The target is 5-formyltetrahydrofolate cyclo-ligase from Rhodospirillaceae.

Target sequence: MAVPTQSPLPSGETSGGQSGGGGKTDLRREARALRRAAHSRSDGAAAGILRNFVEGVPWRSRAVIAGYWPISDEVDVRPLLDALAEQGCLLALPEVERRQQPLIFRRWSPGAPLEAGIHGTFHPLRESPSLRPDLVLVPLLAFDRRGGRLGYGGGYYDRTMAALRSEKEILTVGIAYAAQEMSELPTEPHDQRLDWIVTEDWALEALS

Starting binder: MDKVELYEFLAKQELNALKYYAKDEKEYKRLKRKAEREVKEERKKNKDPKIELKIAIKIVKKILRELRKEQ

Predicted structure:
């Protein structure tokens, strides 16, 4: 069983003693521990998230849906992806093609081959065409009711959502265990908010 | 999709998710087939439009408990 490890925050925060500094590094450490614990107790969470998504989120058949391939303690969205494909949605999965750039979403169908990528991820074969999604499933370490999220520190989803939103209307949906909720996450001016959050307990349109 | 179709779809997806809990394809199909029969039997007894989904959730939870190594 692989130990789920995520890259630490990019360097550039305070150095030296590190004691008591806090900030996002400490918050990510706490959030990772909470997600790990939720994952270990998650019997049925993937199915609950599927039900709450399908019932509550305004998705459409035949929409282009960007999912993610679950790694580490992330919610397993594969049951949801199977269900959306059955309803005629076109699926895509993300590839980090270039560092510090938006993700490329490549066409993928359940059962199609994947290649290993950076950060322990998996993505469709490079010859698979890119798609522009209508709806993006977003993995995260923590969320709040306003659609704030704590990501892994690489900024890929923030850059990606900003780029997509500059070109078209999209729906972003954070996928998480309920225990990953935190009150009022710190935000920065360029952070992109989620439109919806779905957990095994509920689906919620974020407060704007 | 109307509400009846939605609940039937969700019930189907609840059982399909067993594929990610079963150890292999044969166990998955066996568990799914058994669960489908139980859902069908309970549907005959109850006209609640959500009955298939409610029973599918209950059955899957029971199956997951039985699959745990602790039992």
């Amino acid at each position: 069983m692989a130990v789920p490890t995520q890259s630490p925050l990019p360097s550039g925060e305070t150095s030296g003693g590190q004691s008591g500094g806090g900030g996002k590094t400490d918050l990510r450490r706490e959030a990772r521990a909470l997600r790990r614990a939720a994952h270990s107790r998650s019997d049925g969470a993937a199915a609950g998230i599927l039900r709450n998504f399908v019932e509550g989120v305004p998705w459409r058949s035949r929409a282009v849906i960007a999912g993610y391939w679950p790694i580490s303690d992330e919610v397993d969205v594969r049951p949801l992806l199977d269900a959306l494909a059955e309803q005629g949605c076109l699926l895509a999965l993300p590839e980090v093609e270039r560092r510090q750039q938006p993700l490329i979403f490549r066409r993928w169908s359940p059962g199609a081959p994947l290649e290993a990528g950076i950060h322990g991820t998996f993505h469709p074969l490079r010859e698979s065409p890119s798609l522009r999604p209508d709806l993006v499933l977003v993995p995260l370490l923590a969320f709040d009711r306003r659609g704030g999220r704590l990501g892994y520190g690489g900024g890929y989803y923030d850059r990606t959502m900003a780029a997509l939103r500059s070109e078209k209307e999209i729906l972003t949906v954070g996928i998480a265990y309920a225990a990953q909720e935190m009150s009022e996450l710190p935000t920065e001016p360029h952070d992109q908010r989620l439109d919806w959050i779905v957990t095994e307990d509920w689906a919620l349109e974020a407060l704007s | 999709m109307d509400k009846v179709e939605l609940y039937e779809f969700l019930a189907k997806q609840e059982l399909n998710a067993l594929k990610y809990y079963a150890k292999d394809e044969k166990e998955y199909k066996r568990l799914k087939r058994k669960a489908e029969r139980e859902v069908k039997e309970e549907r005959k007894k109850n006209k609640d439009p959500k009955i298939e989904l409610k029973i599918a959730i209950k059955i899957v939870k029971k199956i997951l408990r039985e699959l745990r190594k602790e039992q």

All structures and binding outcomes here are computed predictions, and none has been measured.

Q: The first trial makes the edits F9H and R68K. The binder's Phe9, on helix 1, rests against target Val54, Ala83 and Gln87, while its Arg68, on helix 3, forms a salt bridge with target Asp43. Would you keep this variant or drop it?

A: Drop it; predicted binding suffers badly, and no reliable complex emerges. Histidine is smaller and more polar than phenylalanine and may fit that spot poorly, but the edits cannot be separated. The starting binder remains the incumbent, our best design so far.

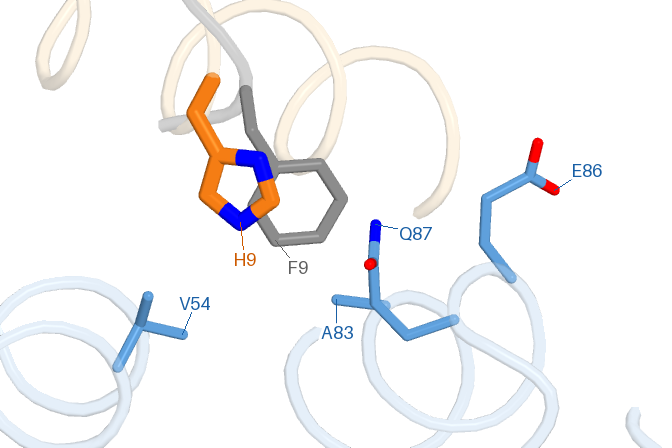
F9H beside target Val54, Ala83, Glu86 and Gln87, with the old side chain gray, the new one orange and target residues blue. Only one of the repeated predictions is pictured each time, with dashes for its possible hydrogen bonds; the text follows the consensus of the predictions, so the two can differ.

Q: Binder Gln13, on helix 1, touches target Leu50 and Ala83 and hydrogen-bonds to Glu86. Binder Glu25, on helix 2, has no lasting target contact. Would Q13M with E25K make predicted binding worse or better?

A: Better, and both edits enter the incumbent. Met13 lies against target Asp82, Ala83 and Glu86, while Lys25 stays clear. A flexible, nonpolar side chain may cover this patch well, though neither edit is tested alone. Elsewhere, binder Tyr7 gains a hydrogen bond to target Glu55, and binder Glu14 trades its salt bridge with target Arg51 for contact with Ala47.

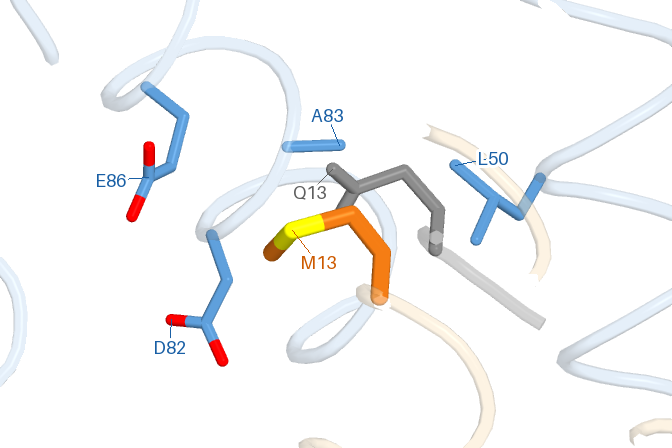
Q13M with target Leu50, Asp82, Ala83 and Glu86.

Q: Binder Phe9 now sits against target Ala83, Glu86 and Gln87. Does F9R improve predicted recognition of the target?

A: No, it worsens sharply, leaving no dependable pose. Arginine might seem a natural partner for Glu86, but the site appears to prefer a nonpolar ring. Phe9 stays.

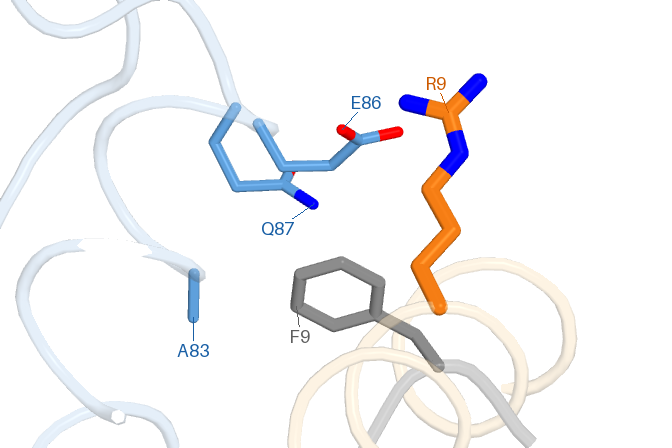
F9R with target Ala83, Glu86 and Gln87.

Q: Binder Glu14, on helix 1, leans on target Ala47. Does E14T make the binder stickier in the model?

A: Yes, it is predicted to be stickier and becomes the incumbent. Thr14 only grazes target Ala47 and Leu50, so the contacts offer little explanation. Perhaps it helps to remove an unpaired charge from beside nonpolar residues.

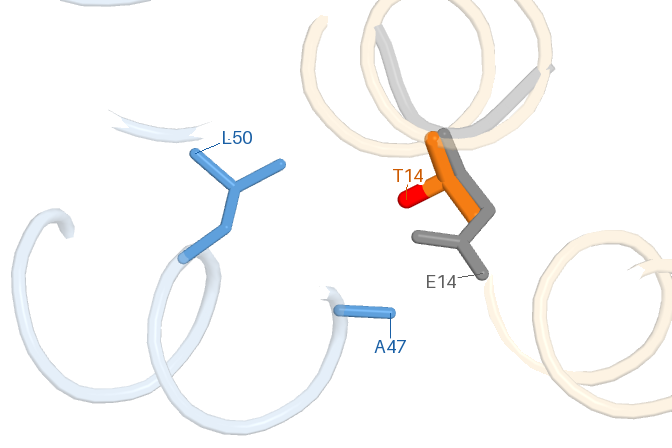
E14T with target Ala47 and Leu50.

Q: This trial combines L6F, F9H, M13P and A17Q on helix 1. Binder Leu6 brushes target Val54 and Glu55, Phe9 and Met13 share target Ala83 and Glu86, and Ala17 meets target Pro79. Keep or drop?

A: Drop it; expected binding falls steeply, with no credible docking. Proline lacks the backbone NH a helix needs, making Pro13 a suspect, but Phe9 is also gone and no single edit can be blamed.

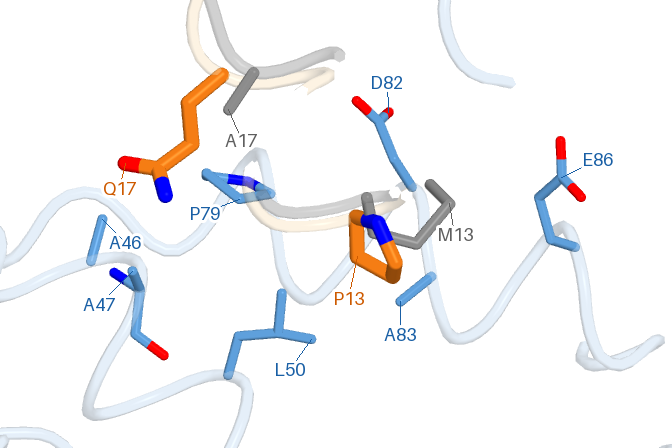
M13P and A17Q, laid onto the earlier design's pose, with target residues including Leu50, Pro79 and Ala83.

Q: On helix 1, Leu6 and Thr14 touch the target lightly, while Tyr7 and Tyr21 hydrogen-bond to target Glu55 and Asp76, respectively. Would L6E, Y7F, T14I and Y21K together make modelled binding worse or better?

A: Much worse, so the incumbent stands. The variant finds no convincing pose. Losing both tyrosine hydroxyls could matter, as could placing the binder's Glu6 near the target's Glu55.

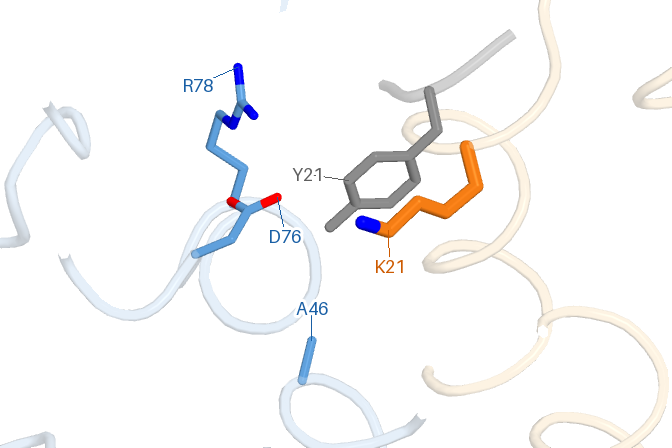
Y21K with target Ala46, Asp76 and Arg78.

Q: Binder Thr14 grazes target Ala47 and Leu50, and binder Lys19 pairs with target Asp82. On helix 3, Ile57 touches target Ala47 and Leu64 touches target Asp43. Do T14M, K19Q, I57P and L64G improve predicted recognition?

A: No, it worsens greatly, and the edits are discarded. Met14 reaches target Ala46, Ala47, Leu50 and Pro79, and Pro57 still meets Ala47. However, Gln19 gives up the salt bridge and Gly64 loses its contact. Proline and glycine may also destabilize helix 3.

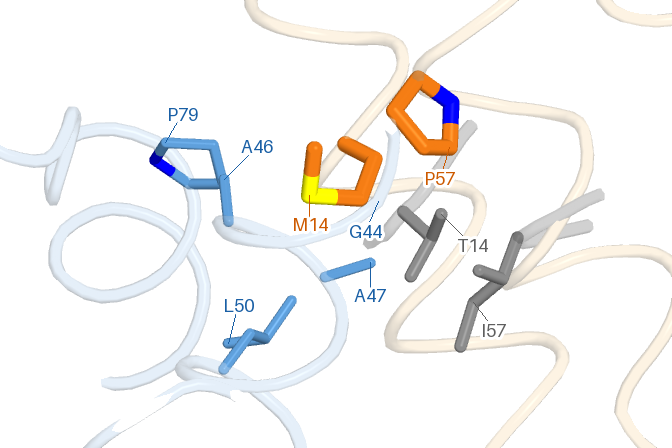
T14M and I57P with target Gly44, Ala46, Ala47, Leu50 and Pro79.

Q: Next come L6Q, F9L, Y21H and Q71N. Binder Leu6 skims target Val54 and Glu55, Phe9 covers target Ala83, Glu86 and Gln87, and Tyr21 bonds to target Asp76. The binder's terminal Gln71 has no steady partner. Is the variant predicted to be stickier?

A: No, far less sticky, and it is set aside. Without a trustworthy pose the cause is uncertain, though leucine lacks Phe9's flat ring and histidine lacks Tyr21's reach.

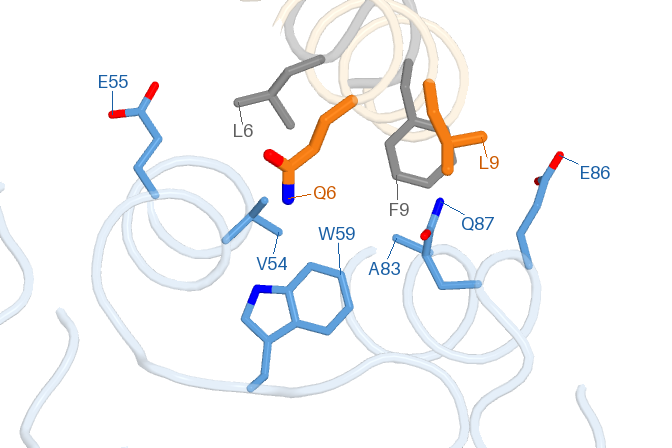
F9L and L6Q with target residues including Val54, Glu55, Ala83 and Gln87.

Q: Binder Leu10, on helix 1, nestles against target Leu50, Arg51 and Val54. Would you keep L10F or drop it?

A: Drop it; predicted binding suffers. Phe10 retains all three partners and adds target Glu55, but binder Leu53 loses touch with target Arg51. The ring may be too bulky to let its neighbors settle.

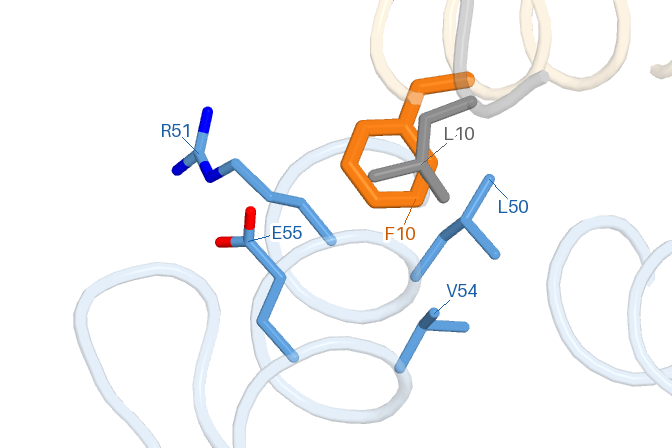
L10F with target Leu50, Arg51, Val54 and Glu55.

Q: Binder Tyr20, on helix 1, lies against target Arg78 and hydrogen-bonds to Asp82. On helix 3, Ile57 meets target Ala47, Lys61 meets target Asp43 and Gly44, and Arg65 brushes Asp43. Would Y20W, I57Y, K61Y and R65K make computed binding worse or better?

A: Neither, so the incumbent stays. Trp20 keeps the Asp82 bond and adds target Trp69 and Pro79. Tyr57 bonds to the backbone of target Gly44, while Tyr61 and Lys65 remain by Asp43. Binder Tyr7 loses its bond to target Glu55, so gains and losses may cancel.

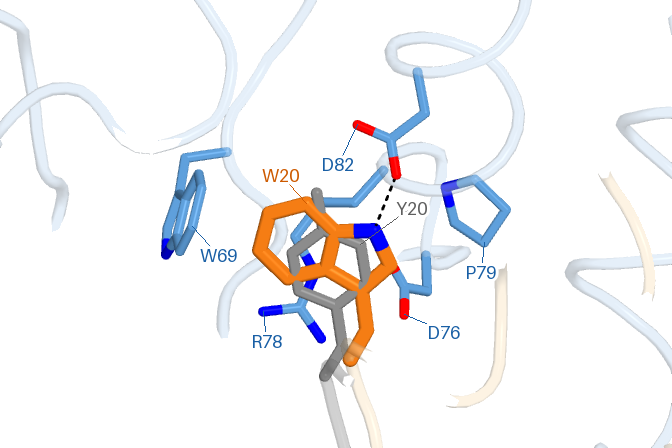
Y20W with target Trp69, Asp76, Arg78, Pro79 and Asp82.

Q: Binder Met13 spans target Asp82, Ala83 and Glu86, while the binder's Gln71 has no stable contact. Do M13S and Q71F improve recognition in the model?

A: No, predicted recognition worsens, and neither is kept. Ser13 touches only target Leu50, and Phe71 finds no partner. Serine is probably too short to cover methionine's patch, although the edit is not isolated.

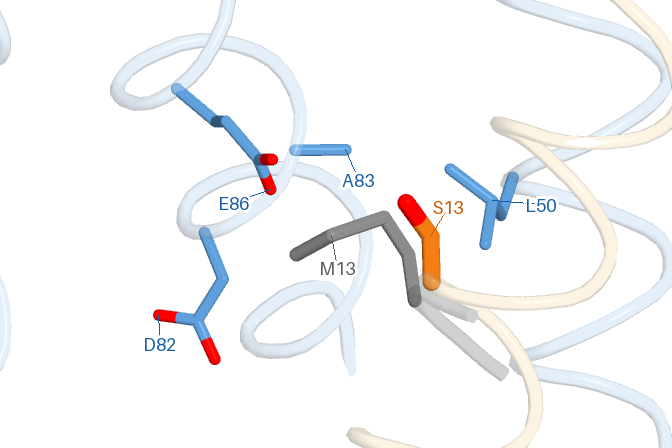
M13S with target Leu50, Asp82, Ala83 and Glu86.

Q: Binder Phe9 and Met13 together cover target Asp82, Ala83, Glu86 and Gln87. Do F9Y and M13Q make the binder stickier, as modelled?

A: No, it is predicted to be much less sticky and is dropped. Tyr9 hydrogen-bonds to the backbone of target Ala83 and Gln13 to target Glu86, but the binder shifts position. These polar groups may be accommodated at the expense of a snug fit.

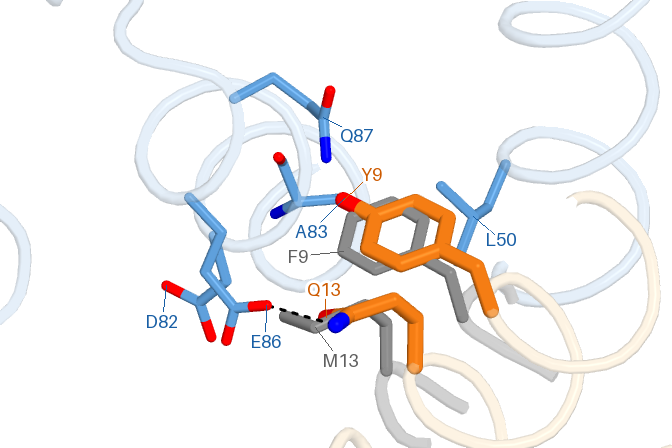
F9Y and M13Q with target Leu50, Asp82, Ala83, Glu86 and Gln87.

Q: Back at binder Leu10, which contacts target Leu50, Arg51 and Val54, would you keep or drop L10M?

A: Either way; predicted binding hardly shifts, and the incumbent retains leucine. Met10 holds Arg51 and Val54 but loses Leu50, and binder Lys12 loses its salt bridge to target Glu86. Similar size and greasiness probably make methionine an adequate substitute.

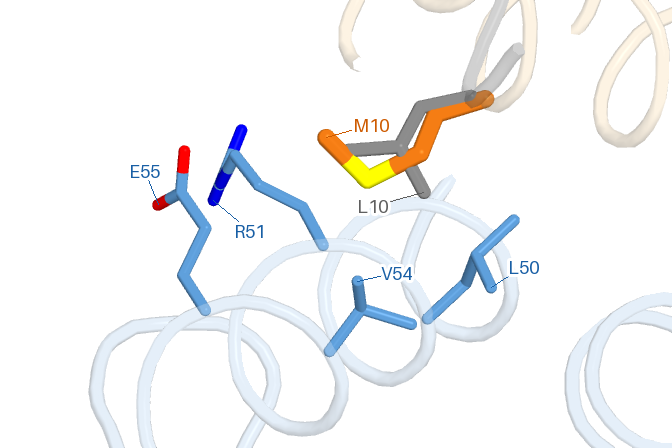
L10M with target Leu50, Arg51, Val54 and Glu55.

Q: Binder Phe9 and Met13 both rest on target Ala83 and Glu86. Would F9L with M13R make expected binding worse or better?

A: Far worse, with no reliable pose, so both are discarded. Despite the nearby target acids, this patch seems to favor the nonpolar pairing of phenylalanine and methionine.

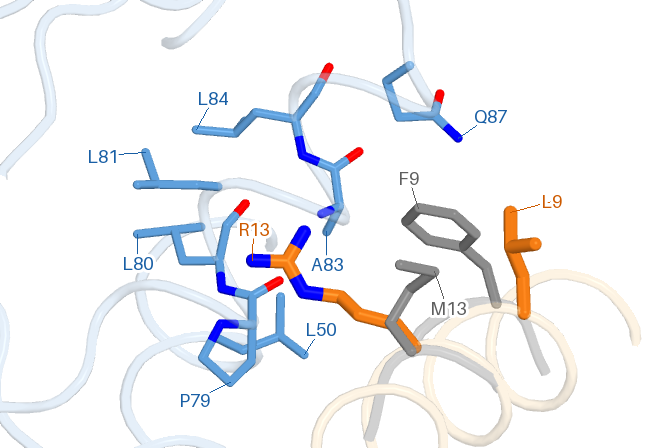
M13R and F9L, laid onto the earlier design's pose, with target residues including Leu50, Pro79, Ala83 and Gln87.

Q: Binder Leu10 reaches target Leu50, Arg51 and Val54. Does L10V improve predicted recognition?

A: No, it worsens, and leucine stays. Val10 no longer reaches Val54, and a new salt bridge from binder Lys3 to target Glu55 does not rescue the variant. Taken with phenylalanine and methionine, this suggests a site suited to a medium-sized nonpolar side chain.

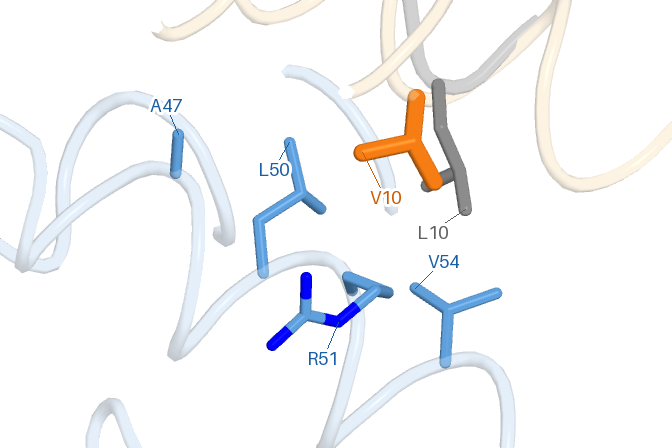
L10V with target Ala47, Leu50, Arg51 and Val54.

Q: Binder Ala17 touches target Pro79, and binder Lys61 lies against target Asp43 and Gly44. The binder's Glu52, on helix 3, and Gln71 have no steady contacts. Do A17G, E52I, K61A and Q71R make it stickier in the model?

A: Yes, it is predicted to be stickier, and all four enter the incumbent. Gly17 and Ala61 only brush their old partners, while Ile52 and Arg71 stay clear. Binder Ile57 gains contact with target Arg51, and binder Arg65 settles against target Asp43. Smaller side chains may let the helices seat better, but no edit earns individual credit.

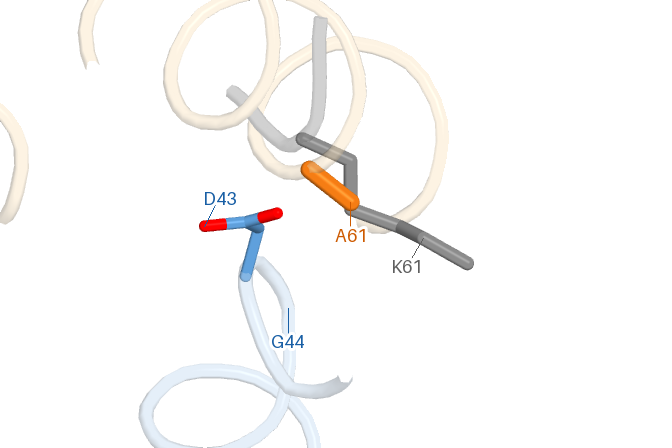
K61A with target Asp43 and Gly44.

This is the best design overall, carrying Q13M, E14T, A17G, E25K, E52I, K61A and Q71R. Its interface is confidently modelled, and its predicted binding is far better than the starting binder's.

Final binder: MDKVELYEFLAKMTLNGLKYYAKDKKEYKRLKRKAEREVKEERKKNKDPKIILKIAIKIVAKILRELRKER

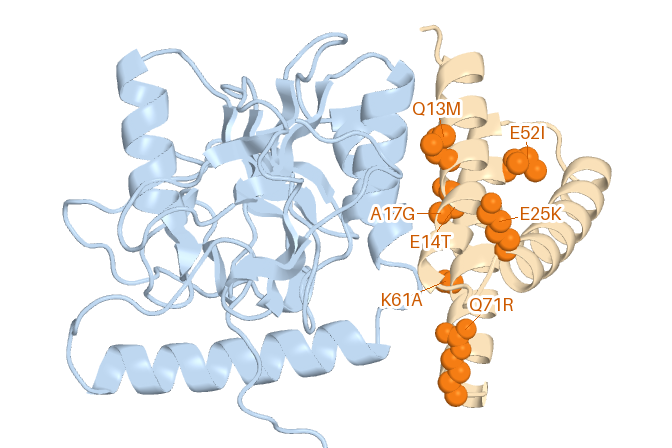
The final complex, with the target pale blue, the binder pale orange and side chains that differ from the start as orange spheres.

So what does this target want? The predictions favor a nonpolar core on binder helix 1: Phe9 against target Ala83, Glu86 and Gln87, Met13 beside it, and leucine or methionine at position 10 against target Arg51 and Val54. At position 14, threonine is preferred to glutamate.

Around that core, the favored design meets target acids with charged or hydrogen-bonding side chains, though these are not tested singly. Binder Lys12 pairs with Glu86, Lys19 and Tyr20 with Asp82, Tyr7 with Glu55, Tyr21 with Asp76, and Arg68 with Asp43. Helix 3 adds packing through Leu53 and Ile57 at target Arg51, and Leu64 and Arg65 at target Asp43.

The predictions argue against replacing Phe9, since every variant that does so fares far worse, and against going as large as phenylalanine or as small as valine at position 10. More tentatively, they discourage polar residues at position 13 and prolines within the contacting helices.